Scientist: What surface does this 63-residue minibinder cover?

Colleague: It covers the edge of a β-strand, a neighbouring helix and nearby loops on a putative pyruvate formate-lyase 3-activating enzyme from Enterobacterales. The structures and all effects on binding are computed predictions, not measurements.

Scientist: The target sequence is: MATVLRDKPFYDRSGGGLTLSGGEPFMQPEMATALLQASHEAGIHTAVETCLHVPWKYIAPSLPYIDLFLADLKHVADAPFKQWTNGNAARVLDNLKKLAAAGKKIIIRVPLIQGFNADETSVKAITDFAADELHVSEIHFLPYHTLASTNITYLICPMTPRKNRLMRQNCSTLPSSMPARKG

The starting binder is: GNLTEILEGMPEDVREEAKELFEVVEYEDEELSEEEREFLREIYLILAKIKKERGDRLIVVVR

In silico complex, binder last:
């Protein structure tokens, strides 16, 4: 049976691990569980890229089969989170706390967006939450700007934080060799 | 190259700490606007300050 990934979770098998990503993998919990379970039981390291803005019940079935969470944390403050994503920070924070309480390894990934969270107060609040409440050992900041934003779809969960934004993955090539900017 | 230019103007101890704390993709980046350079400089300054104030072993990566 061929598993179709077009409007489904997206995964990558490189280096000896599987990373499940794409859209929000947990919005398809049965497929996510099946892939993660099979991989994990075969001894393959499993990781999931997720925004965690989903009901916990969509995460729980696959939880035993996930070795690493690459978790998108855009903000910890309710008002800016809702303004920019139309979602609720509390849902994301509560899910993160549950993952940490379950002993799961988490790397926090923060897309830094000017006017939203790219200020000292916001970055400090996010960092303090990650370090002091989740006890993560590693946090990644991804500056979001003009050409570098072509990578944002790769790094920002496509939970449509702003429905009319065009900040989707536009190329598989990181701007490692692309000086072309709107600047 | 470009990382050195972005860090220009930061105190020496902050520059050294930032170089050790950040993983940055270096660009051949003569085409960054002044606004983009300033944004990146502000980010590095914020993160270096937070890392220094916390003094813990949190690994901070900039990608």
């Amino acid at each position: 049976m061929a598993t179709v990934l077009r409007d489904k979770p997206f995964y990558d098998r490189s280096g000896g691990g599987l990373t499940l990503s794409g859209g929000e993998p947990f919005m398809q919990p049965e497929m996510a569980t099946a892939l993660l379970q099979a991989s994990h039981e075969a001894g393959i390291h499993t990781a999931v890229e997720t925004c965690l803005h989903v009901p916990w019940k969509y995460i729980a079935p696959s939880l035993p089969y996930i070795d690493l969470f690459l978790a998108d944390l855009k903000h910890v403050a309710d008002a800016p989170f809702k303004q920019w994503t139309n979602g609720n920070a509390a849902r994301v924070l509560d899910n993160l706390k549950k993952l940490a309480a379950a002993g799961k390894k988490i790397i926090i990934r923060v897309p830094l967006i000017q006017g939203f969270n790219a200020d000292e107060t916001s970055v400090k609040a996010i960092t303090d939450f990650a370090a002091d409440e989740l006890h993560v050992s590693e946090i990644h900041f991804l500056p979001y700007h003009t050409l570098a934003s072509t990578n944002i779809t790769y790094l920002i969960c496509p939970m449509t934080p702003r429905k009319n934004r065009l900040m989707r993955q536009n190329c598989s090539t990181l701007p490692s060799s692309m000086p072309a900017r709107k600047g | 190259g470009n990382l050195t230019e972005i860090l220009e103007g930061m105190p020496e101890d902050v520059r050294e700490e930032a170089k050790e704390l950040f993983e940055v993709v270096e660009y051949e980046d003569e085409e960054l606007s002044e606004e983009e350079r300033e944004f990146l400089r502000e980010i590095y300054l914020i993160l270096a300050k937070i890392k220094k104030e916390r003094g813990d072993r949190l690994i901070v990566v900039v990608r």

How do they fit together?

Colleague: The binder's strand, residues 59 to 62, lies along the target's, making backbone hydrogen bonds with target S137, I139 and F141. The binder's third helix presents the nonpolar F39, L40, I43, I46, L47 and I50. Binder K49 forms a salt bridge with target E120, and binder R54 with target D128 and D132.

Scientist: What does I50→R do in that helix?

Colleague: It gives a predicted loss. Arginine keeps isoleucine's contacts with target V123, K124 and T127, adding a hydrogen bond to T127 and a salt bridge with D128. However, it brings positive charge near target K124, which may outweigh those additions.

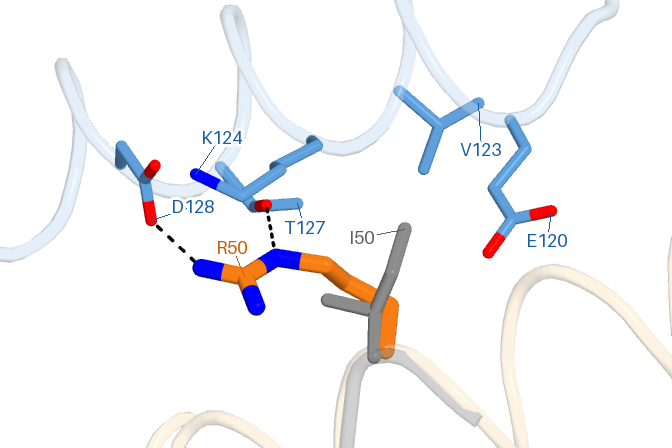
Binder I50→R, with the old side chain gray, the new one orange, and target E120, V123, K124, T127 and D128 blue. In every panel, a dashed line is a polar contact in that particular model; the description keeps to bonds found in a majority of the models.

Scientist: And L32→N, in a binder loop?

Colleague: The replacement is predicted to be neutral. Neither side chain has a lasting contact with the target, although contacts elsewhere rearrange around target E120, K124 and Y144.

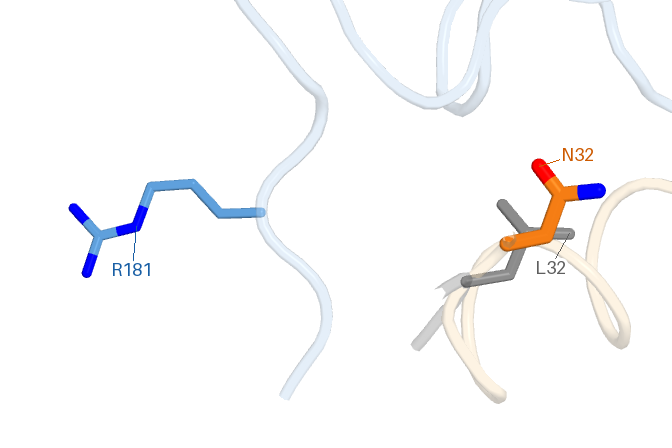
Binder L32→N, with target R181.

Scientist: What about I46→E, in the third helix?

Colleague: This variant is expected to be a much weaker binder. Isoleucine rests against target D119, E120 and V123, whereas with glutamate the binder cannot be placed reliably. Putting an acid beside two target acids, while removing nonpolar surface, is a plausible cause.

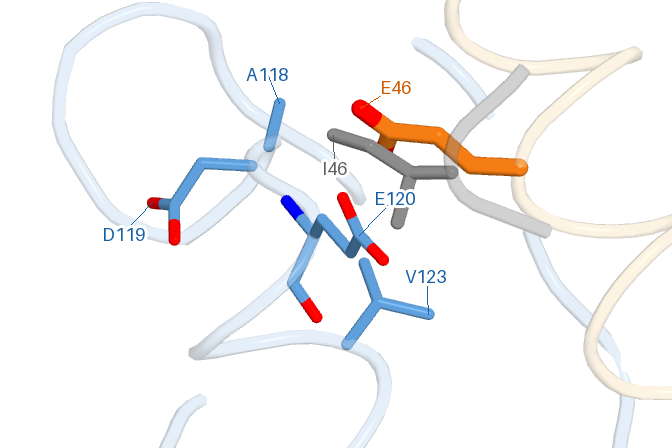
Binder I46→E, with target A118, D119, E120 and V123.

Scientist: How does R57→H fare, in the loop before the binder's strand?

Colleague: Predicted affinity is about the same. The binder shifts, but both residues only graze target S137, so there seems little to lose.

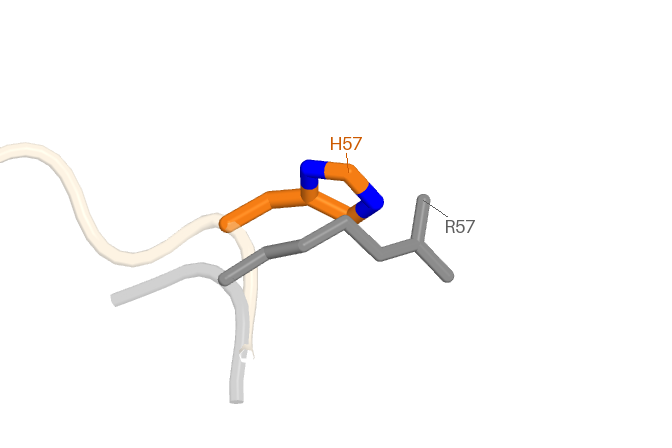
Binder R57→H, with no target residue close enough to show.

Scientist: And its neighbour, D56→Y?

Colleague: That is expected to reduce affinity. Aspartate hardly reaches target A131, while tyrosine lies against target T127 and A131 and hydrogen-bonds to the T127 backbone. The binder moves, and its L58 leaves target V136 and S137 for F141. Accommodating the ring may cost more than the new contacts return.

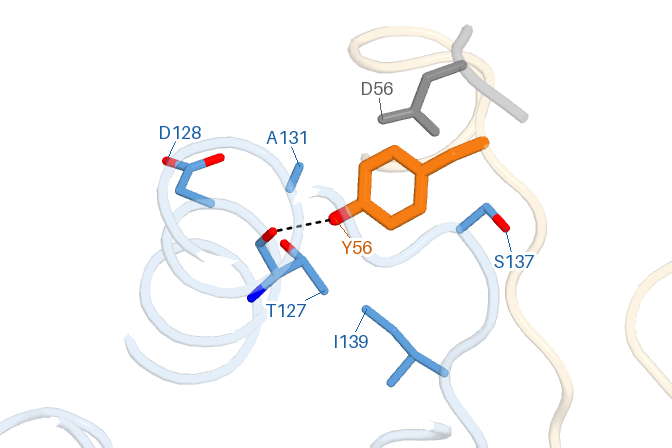
Binder D56→Y, with the old binder overlaid on the new pose, beside target T127, D128, A131, S137 and I139.

Scientist: What happens with I59→R, on the binder's strand?

Colleague: It brings a predicted gain, and this variant replaces the starting design as the current lead. Arginine retains the backbone bonds to target S137 and I139 and the contact with E138, to which it adds a salt bridge. The binder also shifts, and its E53 trades a repulsive approach to target E120 for a salt bridge with target K124. With several things moving, no single contact can take the credit.

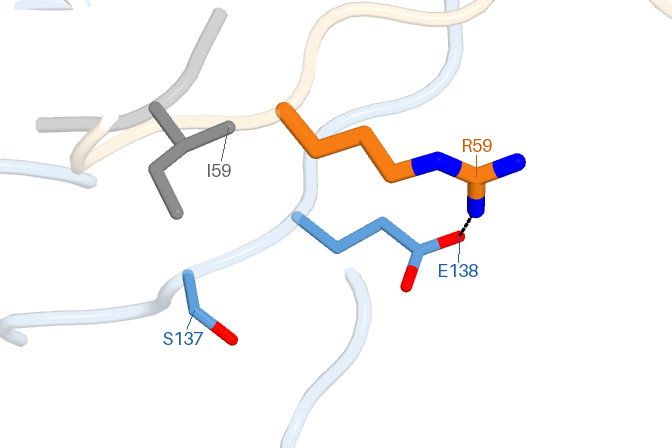
Binder I59→R, with target S137 and E138.

Scientist: On that lead, what does I50→V do?

Colleague: Expected binding is essentially unchanged. Despite a shift in pose, valine still meets target V123, K124 and T127. Alongside the arginine result, this suggests that a compact nonpolar side chain suits the site.

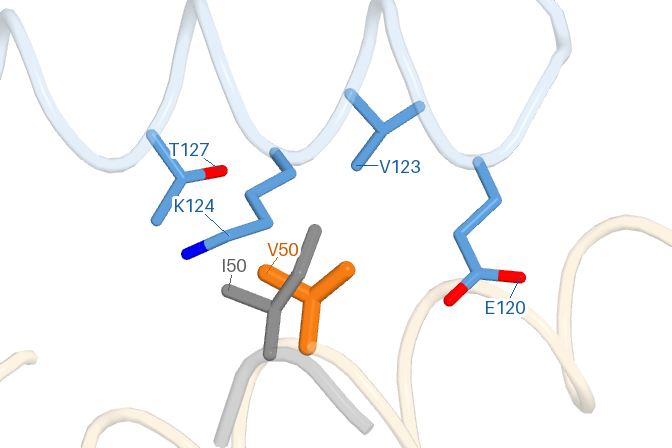
Binder I50→V, with target E120, V123, K124 and T127.

Scientist: What about F22→M, in the binder's second helix?

Colleague: It is predicted to be beneficial, and joins R59 in the current lead. Neither residue engages the target consistently, so contacts don't explain it. Flexible methionine might change how the binder's own helices fit together.

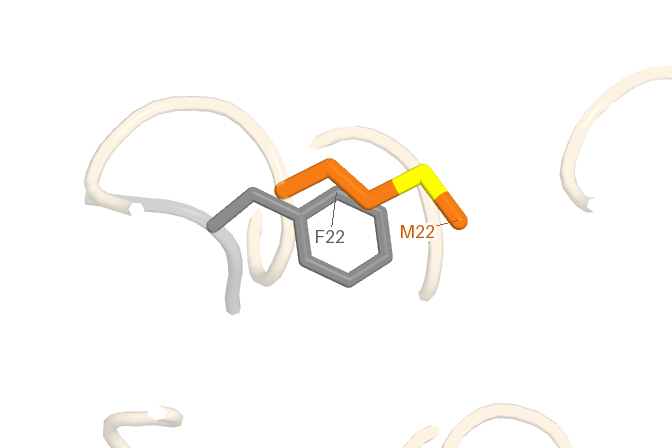
Binder F22→M, with no target residue within drawing range.

Scientist: And T4→D, in the first helix?

Colleague: The predicted loss is large. Neither threonine nor aspartate holds a target contact, though binder F39 loses touch with target Y144. That hardly accounts for the size, so the added charge may disturb the binder itself.

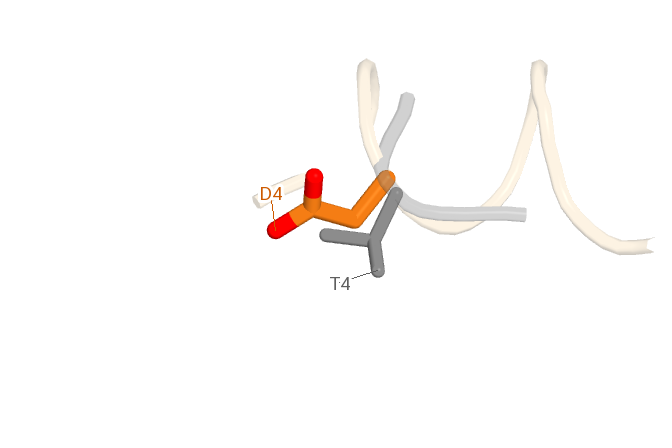
Binder T4→D, with no target residue near enough to draw.

Scientist: How does I43→V turn out, in the third helix?

Colleague: It is neutral, by the model. Isoleucine touches target L112 and A118, while valine, one carbon smaller, keeps only L112. That remaining nonpolar contact appears sufficient.

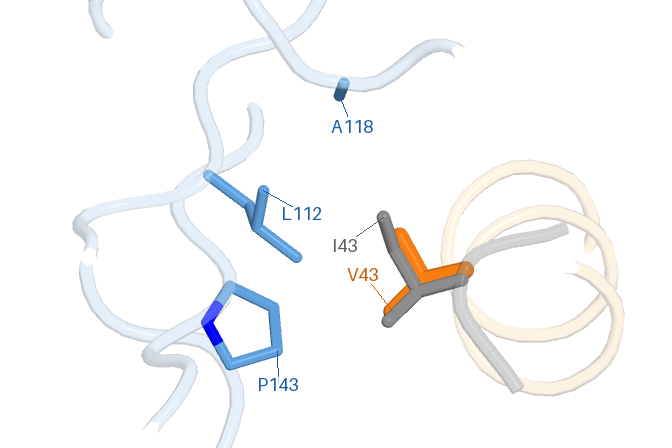
Binder I43→V, with target L112, A118 and P143.

Scientist: And A48→G, in the same helix?

Colleague: By the model, this variant is less likely to bind. Neither residue has a stable target contact. Glycine generally destabilizes helices, so it may loosen the one bearing much of the interface.

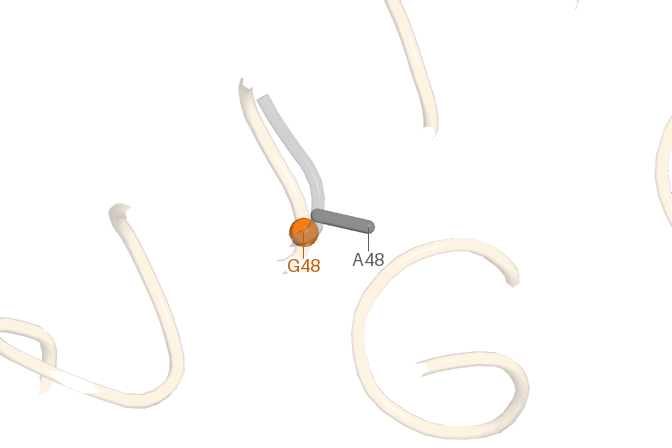
Binder A48→G, with no target residue close enough to appear.

Scientist: What does L40→M do, earlier in that helix?

Colleague: No real change in affinity is expected. Leucine sits against target P143 and M167. Methionine, also nonpolar, keeps just P143 as the binder repositions.

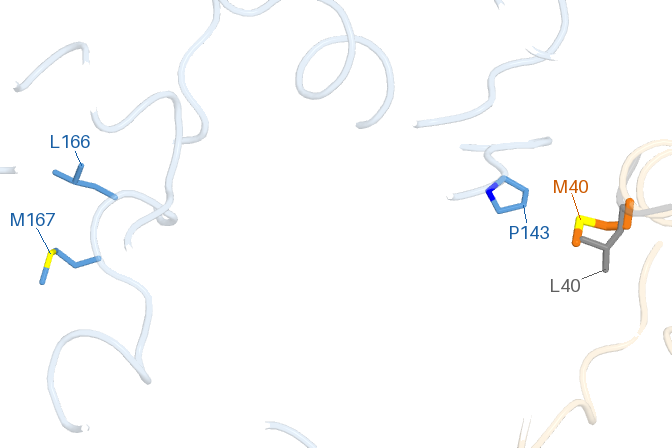
Binder L40→M, with target P143, L166 and M167.

Scientist: And E26→D, in a binder loop?

Colleague: The prediction is neither gain nor loss. Glutamate only brushes target R168, and the shorter aspartate, in a shifted pose, has no persistent partner. That marginal contact seems dispensable.

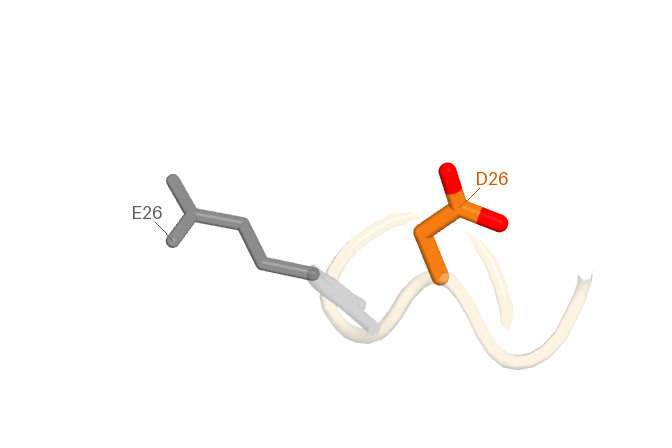
Binder E26→D, with the old binder overlaid on the new pose and no target residue in range.

Scientist: What about L58→W, just before the strand?

Colleague: It is predicted to be strongly deleterious. Leucine nestles against target V136, S137, E138 and I139. Tryptophan instead meets T127 and A131 on the target helix, the pose changes, and binder I50 loses target T127. The bulky ring probably cannot fit where leucine does.

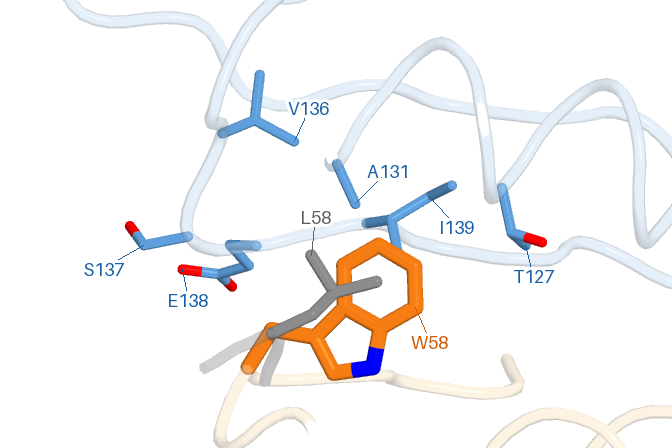
Binder L58→W, with target T127, A131, V136, S137, E138 and I139.

Scientist: How does F39→N fare, in the third helix?

Colleague: This variant is expected to bind about as well as the current lead. Phenylalanine spans target Q114, A118, Y144, H145 and L166, while asparagine keeps only Q114. Binder L40 also loses target P143, and binder R63 gains a hydrogen bond to target H140. The contacts don't readily explain such tolerance.

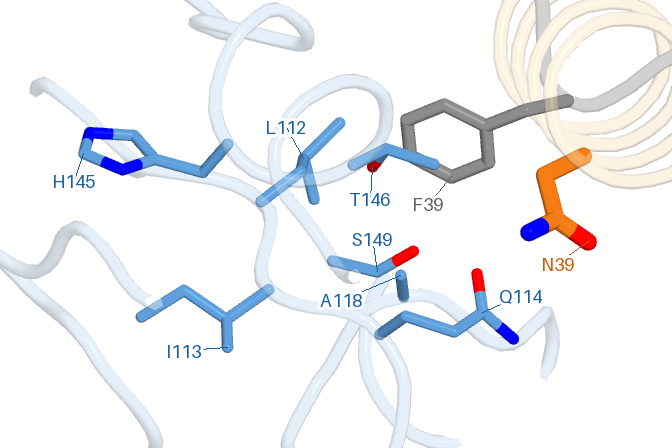
Binder F39→N, with target residues including Q114, A118 and H145.

Scientist: And K49→V, further along that helix?

Colleague: It is expected to reduce affinity sharply. Lysine pairs with target E120, whereas the short, uncharged valine finds no regular partner. Binder R63 again gains its bond to target H140, but that apparently cannot replace the salt bridge.

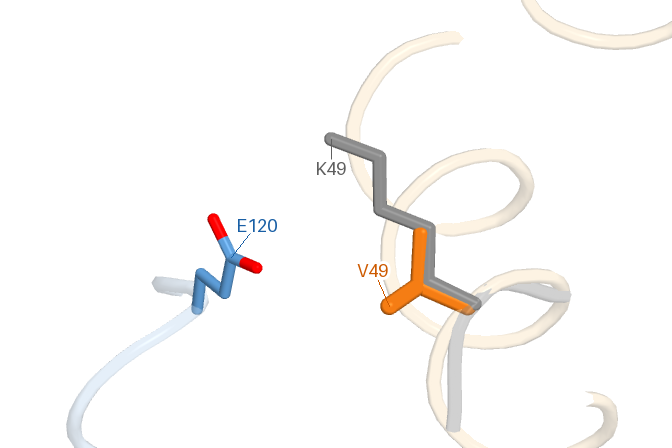
Binder K49→V, with target E120.

Scientist: What does R59→L do on the strand?

Colleague: It is predicted to be neutral, so arginine stays. Leucine preserves the backbone bonds to target S137 and I139 and still leans on E138, without the salt bridge. That charge pair therefore seems inessential, and is unlikely to be the whole reason for the earlier predicted gain over isoleucine.

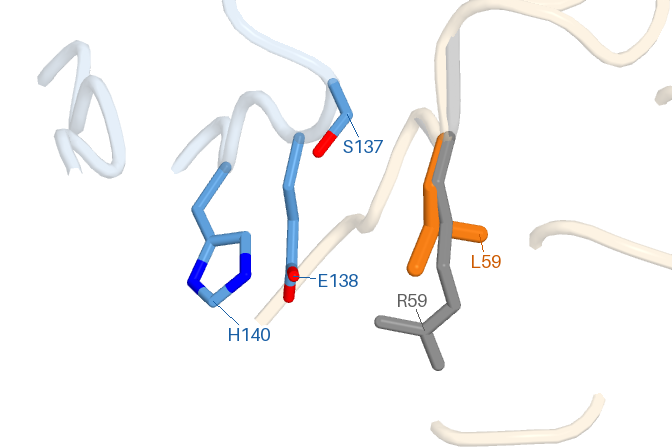
Binder R59→L, with target S137, E138 and H140.

Scientist: Which design is best overall?

Colleague: The one carrying I59→R and F22→M. It is expected to be a much stronger binder than the starting design, and its interface is predicted with confidence.

Its sequence is: GNLTEILEGMPEDVREEAKELMEVVEYEDEELSEEEREFLREIYLILAKIKKERGDRLRVVVR

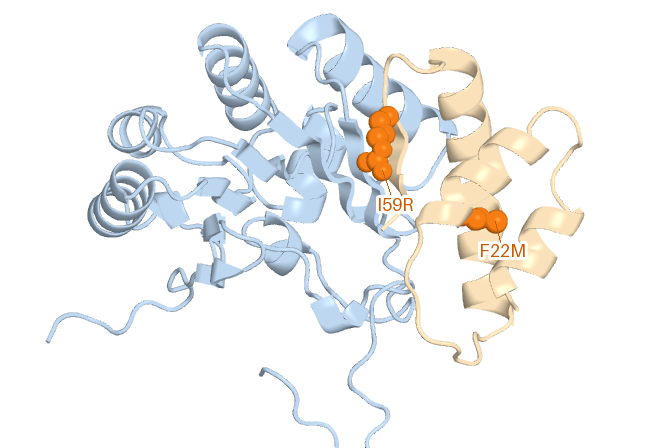
The final complex, with the target pale blue, the binder pale orange, and binder M22 and R59 as orange spheres.

Scientist: So what does this target want from a binder?

Colleague: The predictions favor a strand whose backbone pairs with target S137, I139 and F141, beside a helix with a nonpolar face. On that helix, they favor binder I46 against target V123, a compact nonpolar residue at 50, and positive K49 opposite target E120. Before the strand, binder L58 suits target V136 to I139. Arginine or leucine serves at binder position 59, while 39, 40 and 43 tolerate the replacements tried.

They disfavor an acid at binder position 46, arginine at 50, valine at 49, and large aromatic rings at 56 or 58, even where new contacts form. Binder positions away from the interface matter too: the predictions prefer methionine at 22, and argue against aspartate at 4 or glycine at 48.